# Shaping an antibody against a DUF6894 family protein

The target is a DUF6894 family protein from Methylobacterium crusticola, possibly just one domain of it.

Target sequence: MPRFYFDLREGTQFTADEEGLDYPDLDAAEREAMLVAAEIAKDQLPRGRVREIAVDLRDQHGLRLLTATVSLRIEPAHSRRTARPRLNPATRPGSR

Starting antibody Fv: VH: DVQLQESGPSLVKPSQTLSLTCSVTGDSITNDQWSWIRKFPGNRLEYMGYVNIDGDTGYNPSLKSRISITRDTSKNQYYLDLNSVTTEDTATYYCANLSSGYWGQGTLVTVSA VL: DIVLTQSPATLSVTPGNSVSLSCRASQSVDRILHWYQQKSHESPRLLIKFATTLQSGIPSRFSGSGSGTDFTLSINSVETEDFGMYFCQQLSSLPLTFGGGTKLEIK

Computed backbone of the complex, before any changes:
């Protein structure tokens, strides 16, 4: 089975995988890269120190095959003074 | 975006060493694997070798005794040396990042007496 | 070394028609196969990576299929700008190897 390497990026921190793991094909290795990225992201992103976790998948000769990236974005809900689509100001009763 | 540019002599005499430079902009060469490929007259492409993020190299066995790929991380450049050239080494030489699909424009090197 | 055999060597087509280009590997390369276009005096342009994934910026009339040993590049409704050489490349096993190419030319 071919060996694949899973390098980790956490913000500016880069950690090369020097050990690797064997998988039957690229599809299996890709699924593992996604799982690793998701598991680390679950632990790290809620802490607020980084906004993105990335895993680079490399083959045994160092060729980067793909990158799995997980990012977290928190957007405020709609404005509390919602500019709700209102009647045109000219048509709203009592408005200015 | 990553850009690659080959430079070096366009004419080399038989038995000499062919030396080329690839200048990389838009990314650090320590962040990925970088390769040399050549295209012979008649449209045959040949993979020559690579340099990895840790500086380790790998070469096409057909060239192993003659090829050397090195890099200078401070200049963000990597290099090809091909020793003992013959007219059969006449080709267009490309540097490339194969993971991203970025290639240099290529440089024609003619080996002739 | 893994040999990639491209067929046909030359393919003549009238613009507007669709074509398929074949690449066959001497042993399995998984889906780790790229397709390139190369026009005269230009560098190779990556079209399809990993057999099926369209590279950013490439028109959707290009598509790839296959896995293992048999791969196809398809061009739906060929345009005049599509004429040139097409190469497959396997990236599964060292040394990395290229196919001999298919020349796509106007009929």
């Amino acid at each position: 089975m071919p060996r694949f390497y899973f390098d980790l990026r956490e913000g500016t921190q880069f950690t090369a995988d020097e050990e690797g793991l064997d998988y039957p094909d690229l599809d299996a290795a890709e699924r593992e890269a996604m799982l690793v990225a998701a598991e680390i992201a679950k632990d790290q992103l809620p802490r607020g120190r980084v906004r993105e976790i990335a895993v680079d998948l490399r083959d045994q000769h160092g060729l980067r095959l793909l990158t799995a990236t997980v990012s977290l974005r928190i957007e405020p809900a709609h404005s509390r003074r919602t500019a709700r689509p209102r009647l045109n100001p000219a048509t709203r009763p009592g408005s200015r | 975006d990553v850009q690659l540019q080959e430079s070096g002599p366009s004419l080399v005499k038989p038995s000499q060493t062919l030396s080329l430079t690839c200048s990389v902009t838009g990314d650090s060469i320590t962040n990925d694997q970088w390769s040399w490929i050549r295209k012979f007259p008649g449209n045959r492409l040949e993979y020559m070798g690579y340099v990895n993020i840790d500086g380790d190299t790998g070469y096409n066995p057909s060239l192993k005794s003659r090829i050397s790929i090195t890099r200078d991380t401070s200049k963000n450049q990597y290099y090809l040396d091909l020793n003992s050239v013959t007219t059969e080494d006449t080709a267009t030489y490309y540097c490339a990042n194969l993971s991203s699909g970025y290639w240099g424009q290529g440089t024609l090197v003619t080996v002739s007496a | 070394d893994i040999v990639l055999t491209q067929s046909p060597a030359t393919l003549s087509v009238t613009p507007g028609n669709s074509v398929s280009l074949s690449c066959r590997a001497s042993q399995s390369v998984d889906r780790i196969l790229h397709w390139y276009q190369q026009k005269s005096h230009e560098s190779p342009r990556l079209l399809i990576k990993f057999a099926t994934t369209l590279q950013s910026g490439i028109p959707s009339r290009f598509s790839g299929s296959g896995s293992g040993t048999d791969f196809t590049l398809s061009i739906n409704s060929v345009e005049t700008e599509d004429f040139g050489m097409y190469f497959c490349q396997q990236l599964s096993s060292l040394p990395l190897t290229f196919g001999g190419g298919t020349k796509l030319e106007i009929k």

The site includes a loop carrying Asp59, His61, Gly62, Leu63 and Arg64, nearby strand residues Phe14, Arg58 and Leu65, and helix residues Leu26, Asp27 and Glu30. Target residues have no prefix, while H: and L: mark the antibody's heavy and light chains, each numbered sequentially.

All structures and binding effects here are computed, and none has been tested experimentally. Each candidate is made from, and compared with, the best design so far.

## H:I53F + L:L94F

Would these replacements give a better binder?

Result: Yes, a better predicted binder. H:Ile53 only grazes Phe14 and Arg58, whereas H:Phe53 rests against Arg58. L:Phe94 keeps the leucine's contact with His61. The broader rings may outweigh the hydrogen bond lost between H:Ser100 and Arg64. Both replacements carry forward.

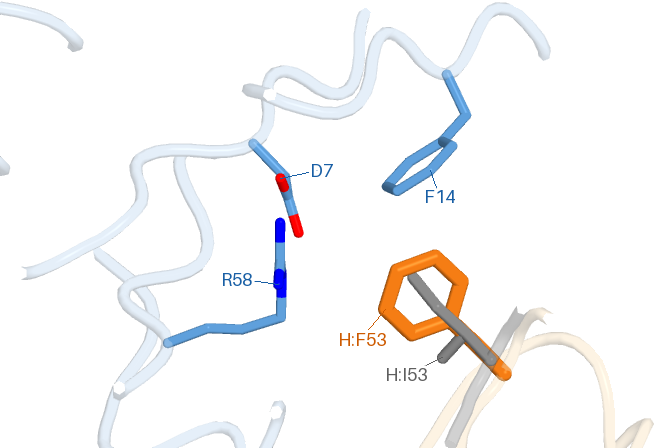
H:I53F near Phe14 and Arg58, with the old side chain gray, the new one orange and target residues blue. These views use one predicted model apiece and draw its polar contacts as dashes; the text goes by what most predictions agree on, which may be fewer bonds.

## H:N52R + L:R31P + L:F94P

What happens to binding with this combination?

Result: Predicted binding gets far weaker. The complex cannot be modelled reliably, so the new contacts are unknown. Proline cannot reproduce L:Arg31's salt bridges to Asp27 and Glu30, a plausible cost, but the residues meeting His61, H:Asn52 and L:Phe94, change too.

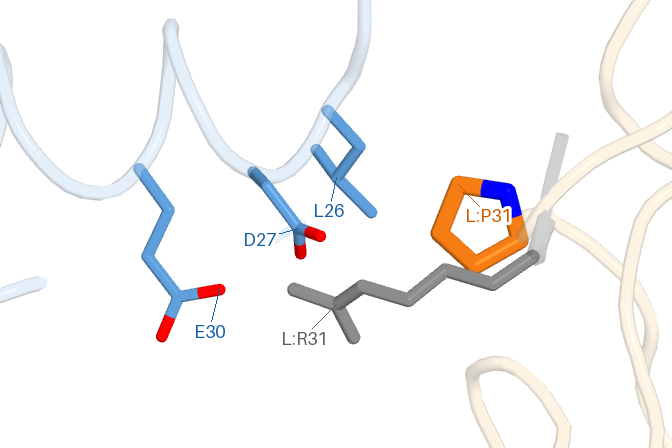
L:R31P, overlaid on the earlier design's pose, beside Leu26, Asp27 and Glu30.

## H:S100D + L:F50M + L:L96Y

What would you expect these to do to binding strength?

Result: Probably strengthen it. In CDR-H3, H:Asp100 turns a faint contact with Arg64 into a salt bridge. In CDR-L3, L:Tyr96 hydrogen-bonds to Asp59 and leans on Leu63, where leucine made no lasting contact. L:Met50 keeps Leu65 but gives up Leu26. The new polar pairings likely drive the gain, and all three replacements stay.

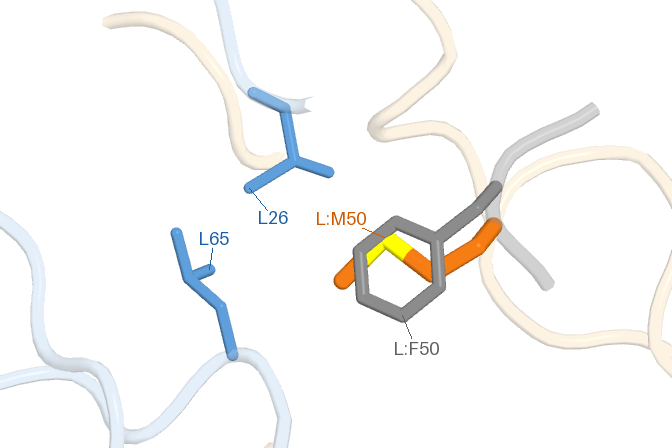
L:F50M beside Leu26 and Leu65.

## H:D32Y + L:F94H

Does this pair help, hurt or make no difference?

Result: It hurts predicted binding. H:Tyr32 lies against Arg64 but cannot form the aspartate's salt bridge. L:His94 still meets His61, with a smaller, more polar ring. Either could be responsible, and neither is kept.

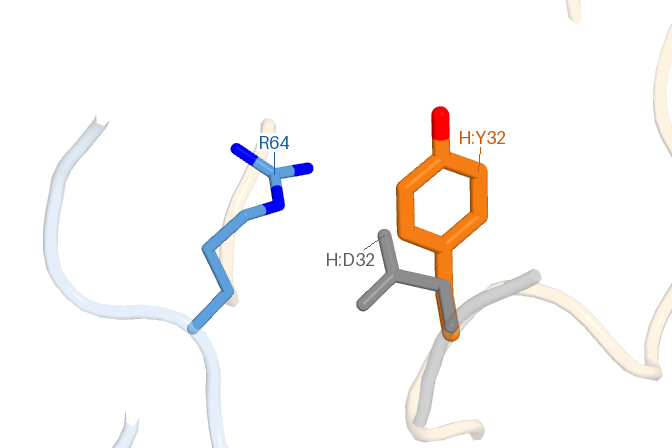
H:D32Y beside Arg64.

## H:N97A + H:D100L + L:Y96F

True or false: these make a weaker binder.

Result: True, a far weaker one is predicted. H:Leu100 loses the Arg64 salt bridge, and H:Ala97 loses a marginal contact there. L:Phe96 touches His61 and Leu63 but lacks the hydroxyl that bonds to Asp59. A new hydrogen bond from H:Asn31's backbone to Arg64 apparently cannot compensate.

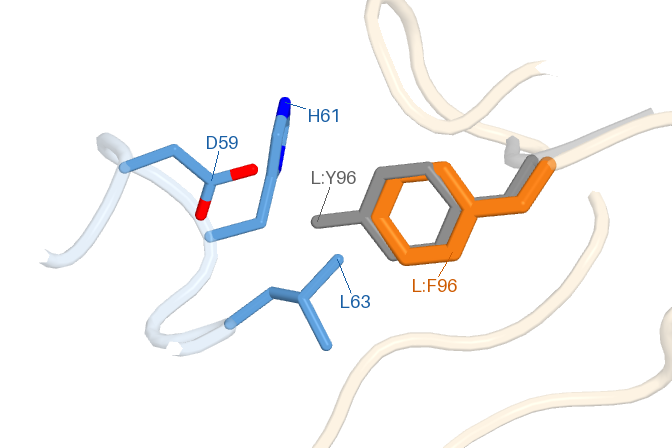
L:Y96F near Asp59, His61 and Leu63.

## L:L91S + L:F94P

Would this candidate be a better binder?

Result: No, a worse one is predicted. Little L:Ser91 hardly reaches Leu63, which the leucine covered, though L:Pro94 still meets His61. Neighbouring contacts also shift, and L:Tyr96 loses its bond to Asp59. Bulk in CDR-L3 may help hold this region in place.

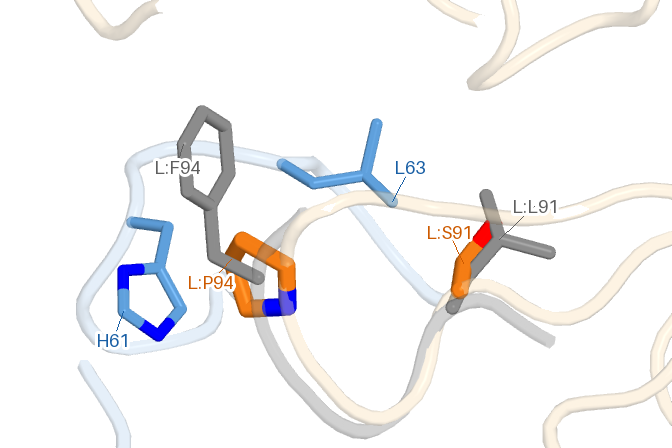
L:L91S + L:F94P beside His61 and Leu63.

## H:Y50W + L:L91G + L:Y96D

How does binding respond to these replacements?

Result: It weakens greatly in the prediction. H:Trp50 touches His61 without the tyrosine's hydrogen bond. L:Gly91 and L:Asp96 both let go of Leu63, and the bond to Asp59 disappears, which is unsurprising since two aspartates tend to repel.

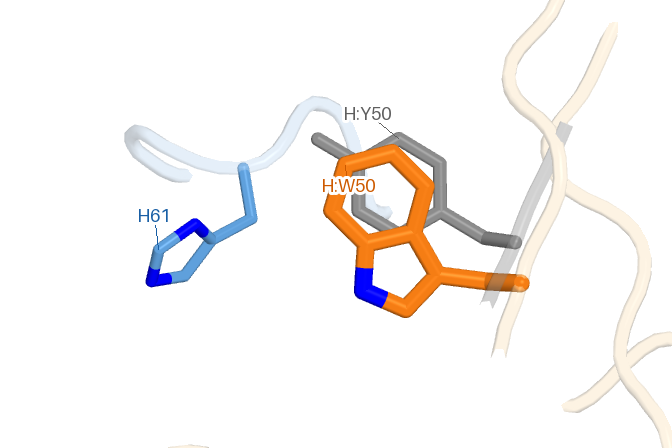
H:Y50W beside His61.

## H:N97H + H:S99R + L:I32V

What effect on binding would you expect here?

Result: Probably a large weakening. H:Arg99 brings positive charge close to Arg64 and loses the serine's bond to that residue's backbone. H:Asp100's salt bridge goes too, and H:His97 makes no stable contact. The shorter L:Val32 only skims Leu26 and Leu65, so both charge and hydrophobic fit seem to suffer.

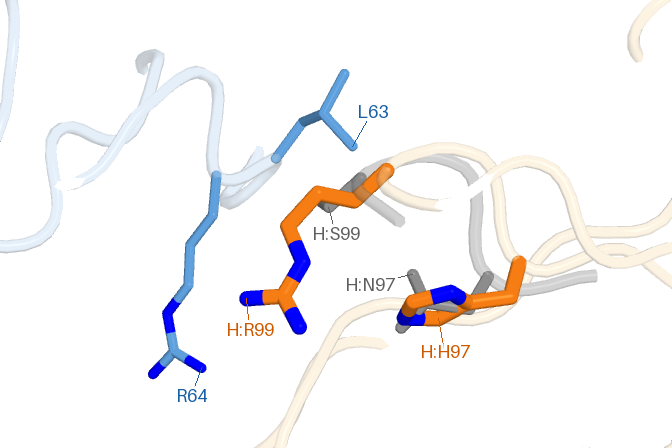
H:S99R + H:N97H near Leu63 and Arg64.

## L:D30Y + L:Y96S

How would you rate this pair: helpful, harmful or neutral?

Result: Very harmful to predicted binding. In CDR-L1, L:Tyr30 trades a hydrogen bond to Leu26's backbone for contact with Asp25. L:Ser96 retains a hydroxyl but seems too short to reach Asp59 or Leu63.

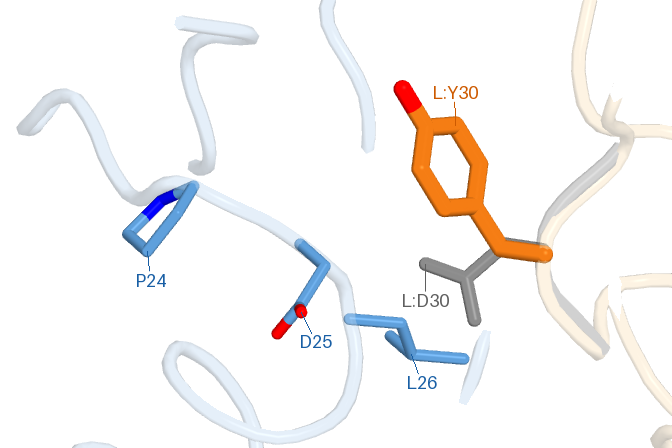
L:D30Y near Pro24, Asp25 and Leu26.

## H:D32P + H:N52Y + L:Y96N

True or false: this combination weakens binding.

Result: True, according to the prediction. H:Tyr52 hydrogen-bonds to Arg58 in place of His61's backbone, H:Pro32 leaves Arg64, and L:Asn96 leaves Asp59 and Leu63. The antibody shifts, gaining contacts with Arg9 and Phe14 that apparently do not repay the losses.

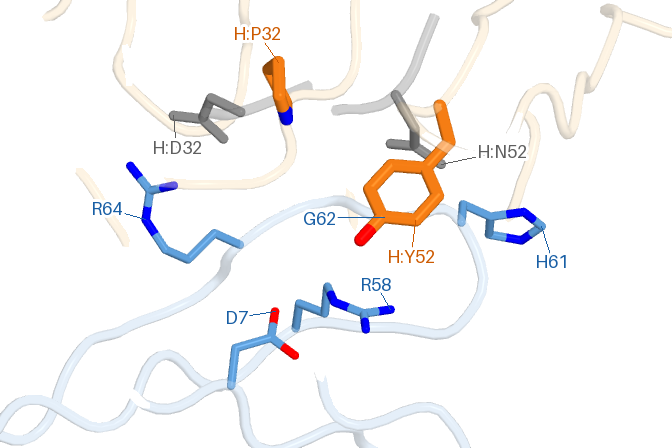
H:N52Y + H:D32P near Arg58, His61, Gly62 and Arg64.

## H:S99R + H:D100A + L:F94H

Would these produce a better binder?

Result: No, a worse predicted binder. H:Arg99 again gives up the backbone bond and sets like charges together at Arg64, while H:Ala100 removes a salt bridge. L:His94 keeps touching His61. The charge mismatch is a likely cause, though it is not isolated.

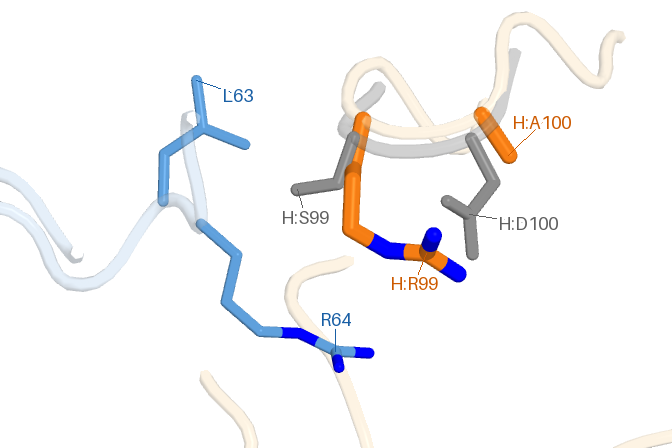
H:S99R + H:D100A near Leu63 and Arg64.

## H:N97L + L:L91N + L:Y96F

What becomes of binding with this set?

Result: Predicted binding falls sharply. L:Asn91 and L:Phe96 both still touch Leu63, but the Asp59 bond is gone, and a polar amide suits a leucine partner poorly. H:Leu97 loses only a faint Arg64 contact. Every candidate replacing H:Asn97 fares far worse, hinting at a structural role that the contacts do not reveal.

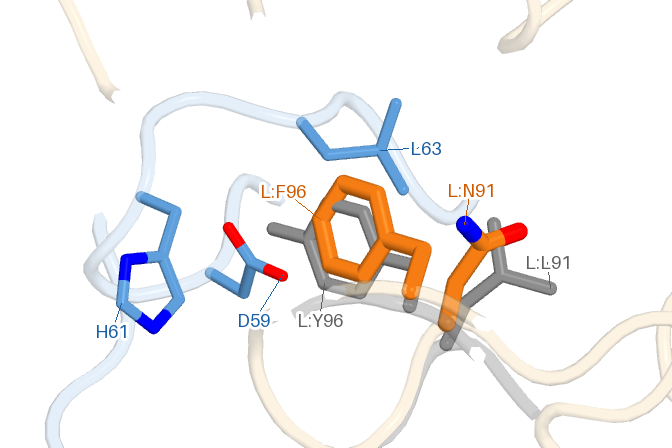
L:Y96F + L:L91N near Asp59, His61 and Leu63.

## H:D32E + H:Y50L + H:F53Y

What do you expect these to do to binding?

Result: Probably weaken it. H:Glu32 preserves the Arg64 salt bridge, and H:Tyr53 adds a hydrogen bond to Arg58. However, H:Leu50 cannot hydrogen-bond to His61 as the tyrosine did, and scarcely reaches it. That is the clearest loss and may explain the decline.

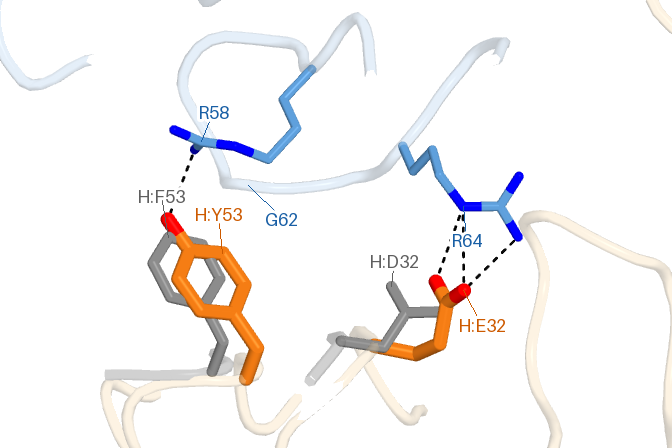
H:F53Y + H:D32E near Arg58, Gly62 and Arg64.

## H:N52D + H:F53Y + L:Y96R

Do these help, hurt or leave binding alone?

Result: They are about neutral for predicted binding. L:Arg96 replaces the hydrogen bond to Asp59 with a salt bridge and still contacts Leu63. H:Tyr53 touches Ala16 as well as Arg58, but H:Asp52 loses the bond to His61's backbone. Gains and losses may cancel, and the best design so far stands.

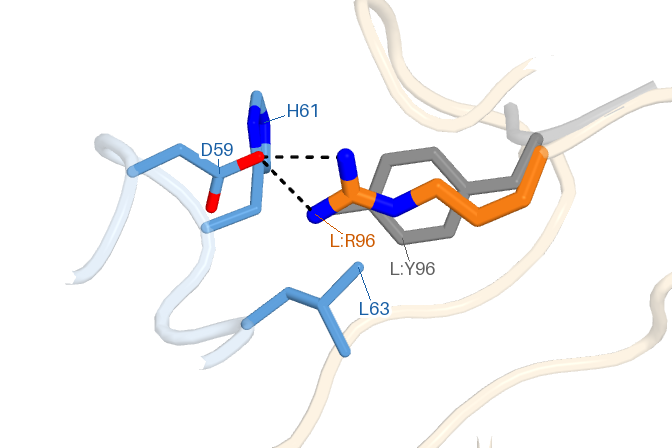
L:Y96R near Asp59, His61 and Leu63.

## H:D32G + H:Y50H + L:Q55N

True or false: this candidate binds more weakly.

Result: False, it is predicted to bind more strongly. H:His50 hydrogen-bonds to His61's backbone, where the tyrosine met its side chain. H:Gln33 gains contact with Gly62, and H:Phe53 with Ala16. H:Gly32 gives up its Arg64 salt bridge, so that pairing is dispensable here, and L:Asn55, like the glutamine, has no lasting target contact. CDR-H1 and CDR-H2 may settle more closely against the target, but no single replacement can be credited. All three are kept.

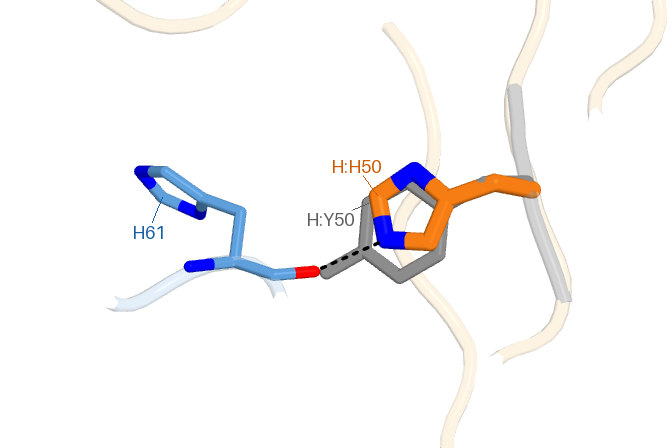
H:Y50H beside His61.

## The resulting design

The best design overall combines H:D32G + H:Y50H + H:I53F + H:S100D + L:F50M + L:Q55N + L:L94F + L:L96Y. Its interface is modelled with confidence, and it is predicted to bind far better than the starting antibody.

Final sequence: VH: DVQLQESGPSLVKPSQTLSLTCSVTGDSITNGQWSWIRKFPGNRLEYMGHVNFDGDTGYNPSLKSRISITRDTSKNQYYLDLNSVTTEDTATYYCANLSDGYWGQGTLVTVSA VL: DIVLTQSPATLSVTPGNSVSLSCRASQSVDRILHWYQQKSHESPRLLIKMATTLNSGIPSRFSGSGSGTDFTLSINSVETEDFGMYFCQQLSSFPYTFGGGTKLEIK

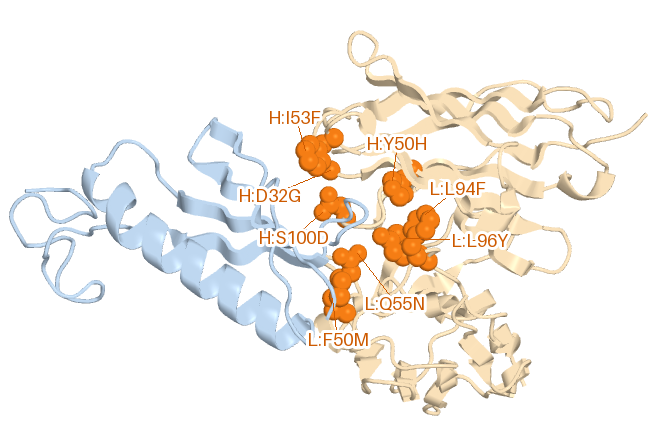
The whole final complex, with the target pale blue, the antibody pale orange and side chains that differ from the start as orange spheres.

## What this target wants

Because replacements come in groups, these preferences are inferences. The predictions favor a close grip on the loop from Asp59 to Arg64. H:Gln33, H:His50 and H:Asn52 supply hydrogen bonds to His61's backbone, while a small H:Ser99 and an acidic H:Asp100 suit Arg64. Asp59 favors a long hydrogen-bond donor at L:96, either tyrosine or possibly arginine, that also covers Leu63 alongside L:Leu91.

Around that loop, the predictions favor aromatic rings at H:53, against Phe14, Ala16 and Arg58, and at L:94, against His61. Hydrophobic L:Ile32 and L:Met50 cover the Leu26 and Leu65 patch, L:Asp30 bonds to Leu26's backbone, and positive L:Arg31 complements Asp27 and Glu30.

They argue against positive charge beside Arg64, short, acidic or purely hydrophobic side chains at L:96, shrinking L:Leu91, and replacing H:Asn97.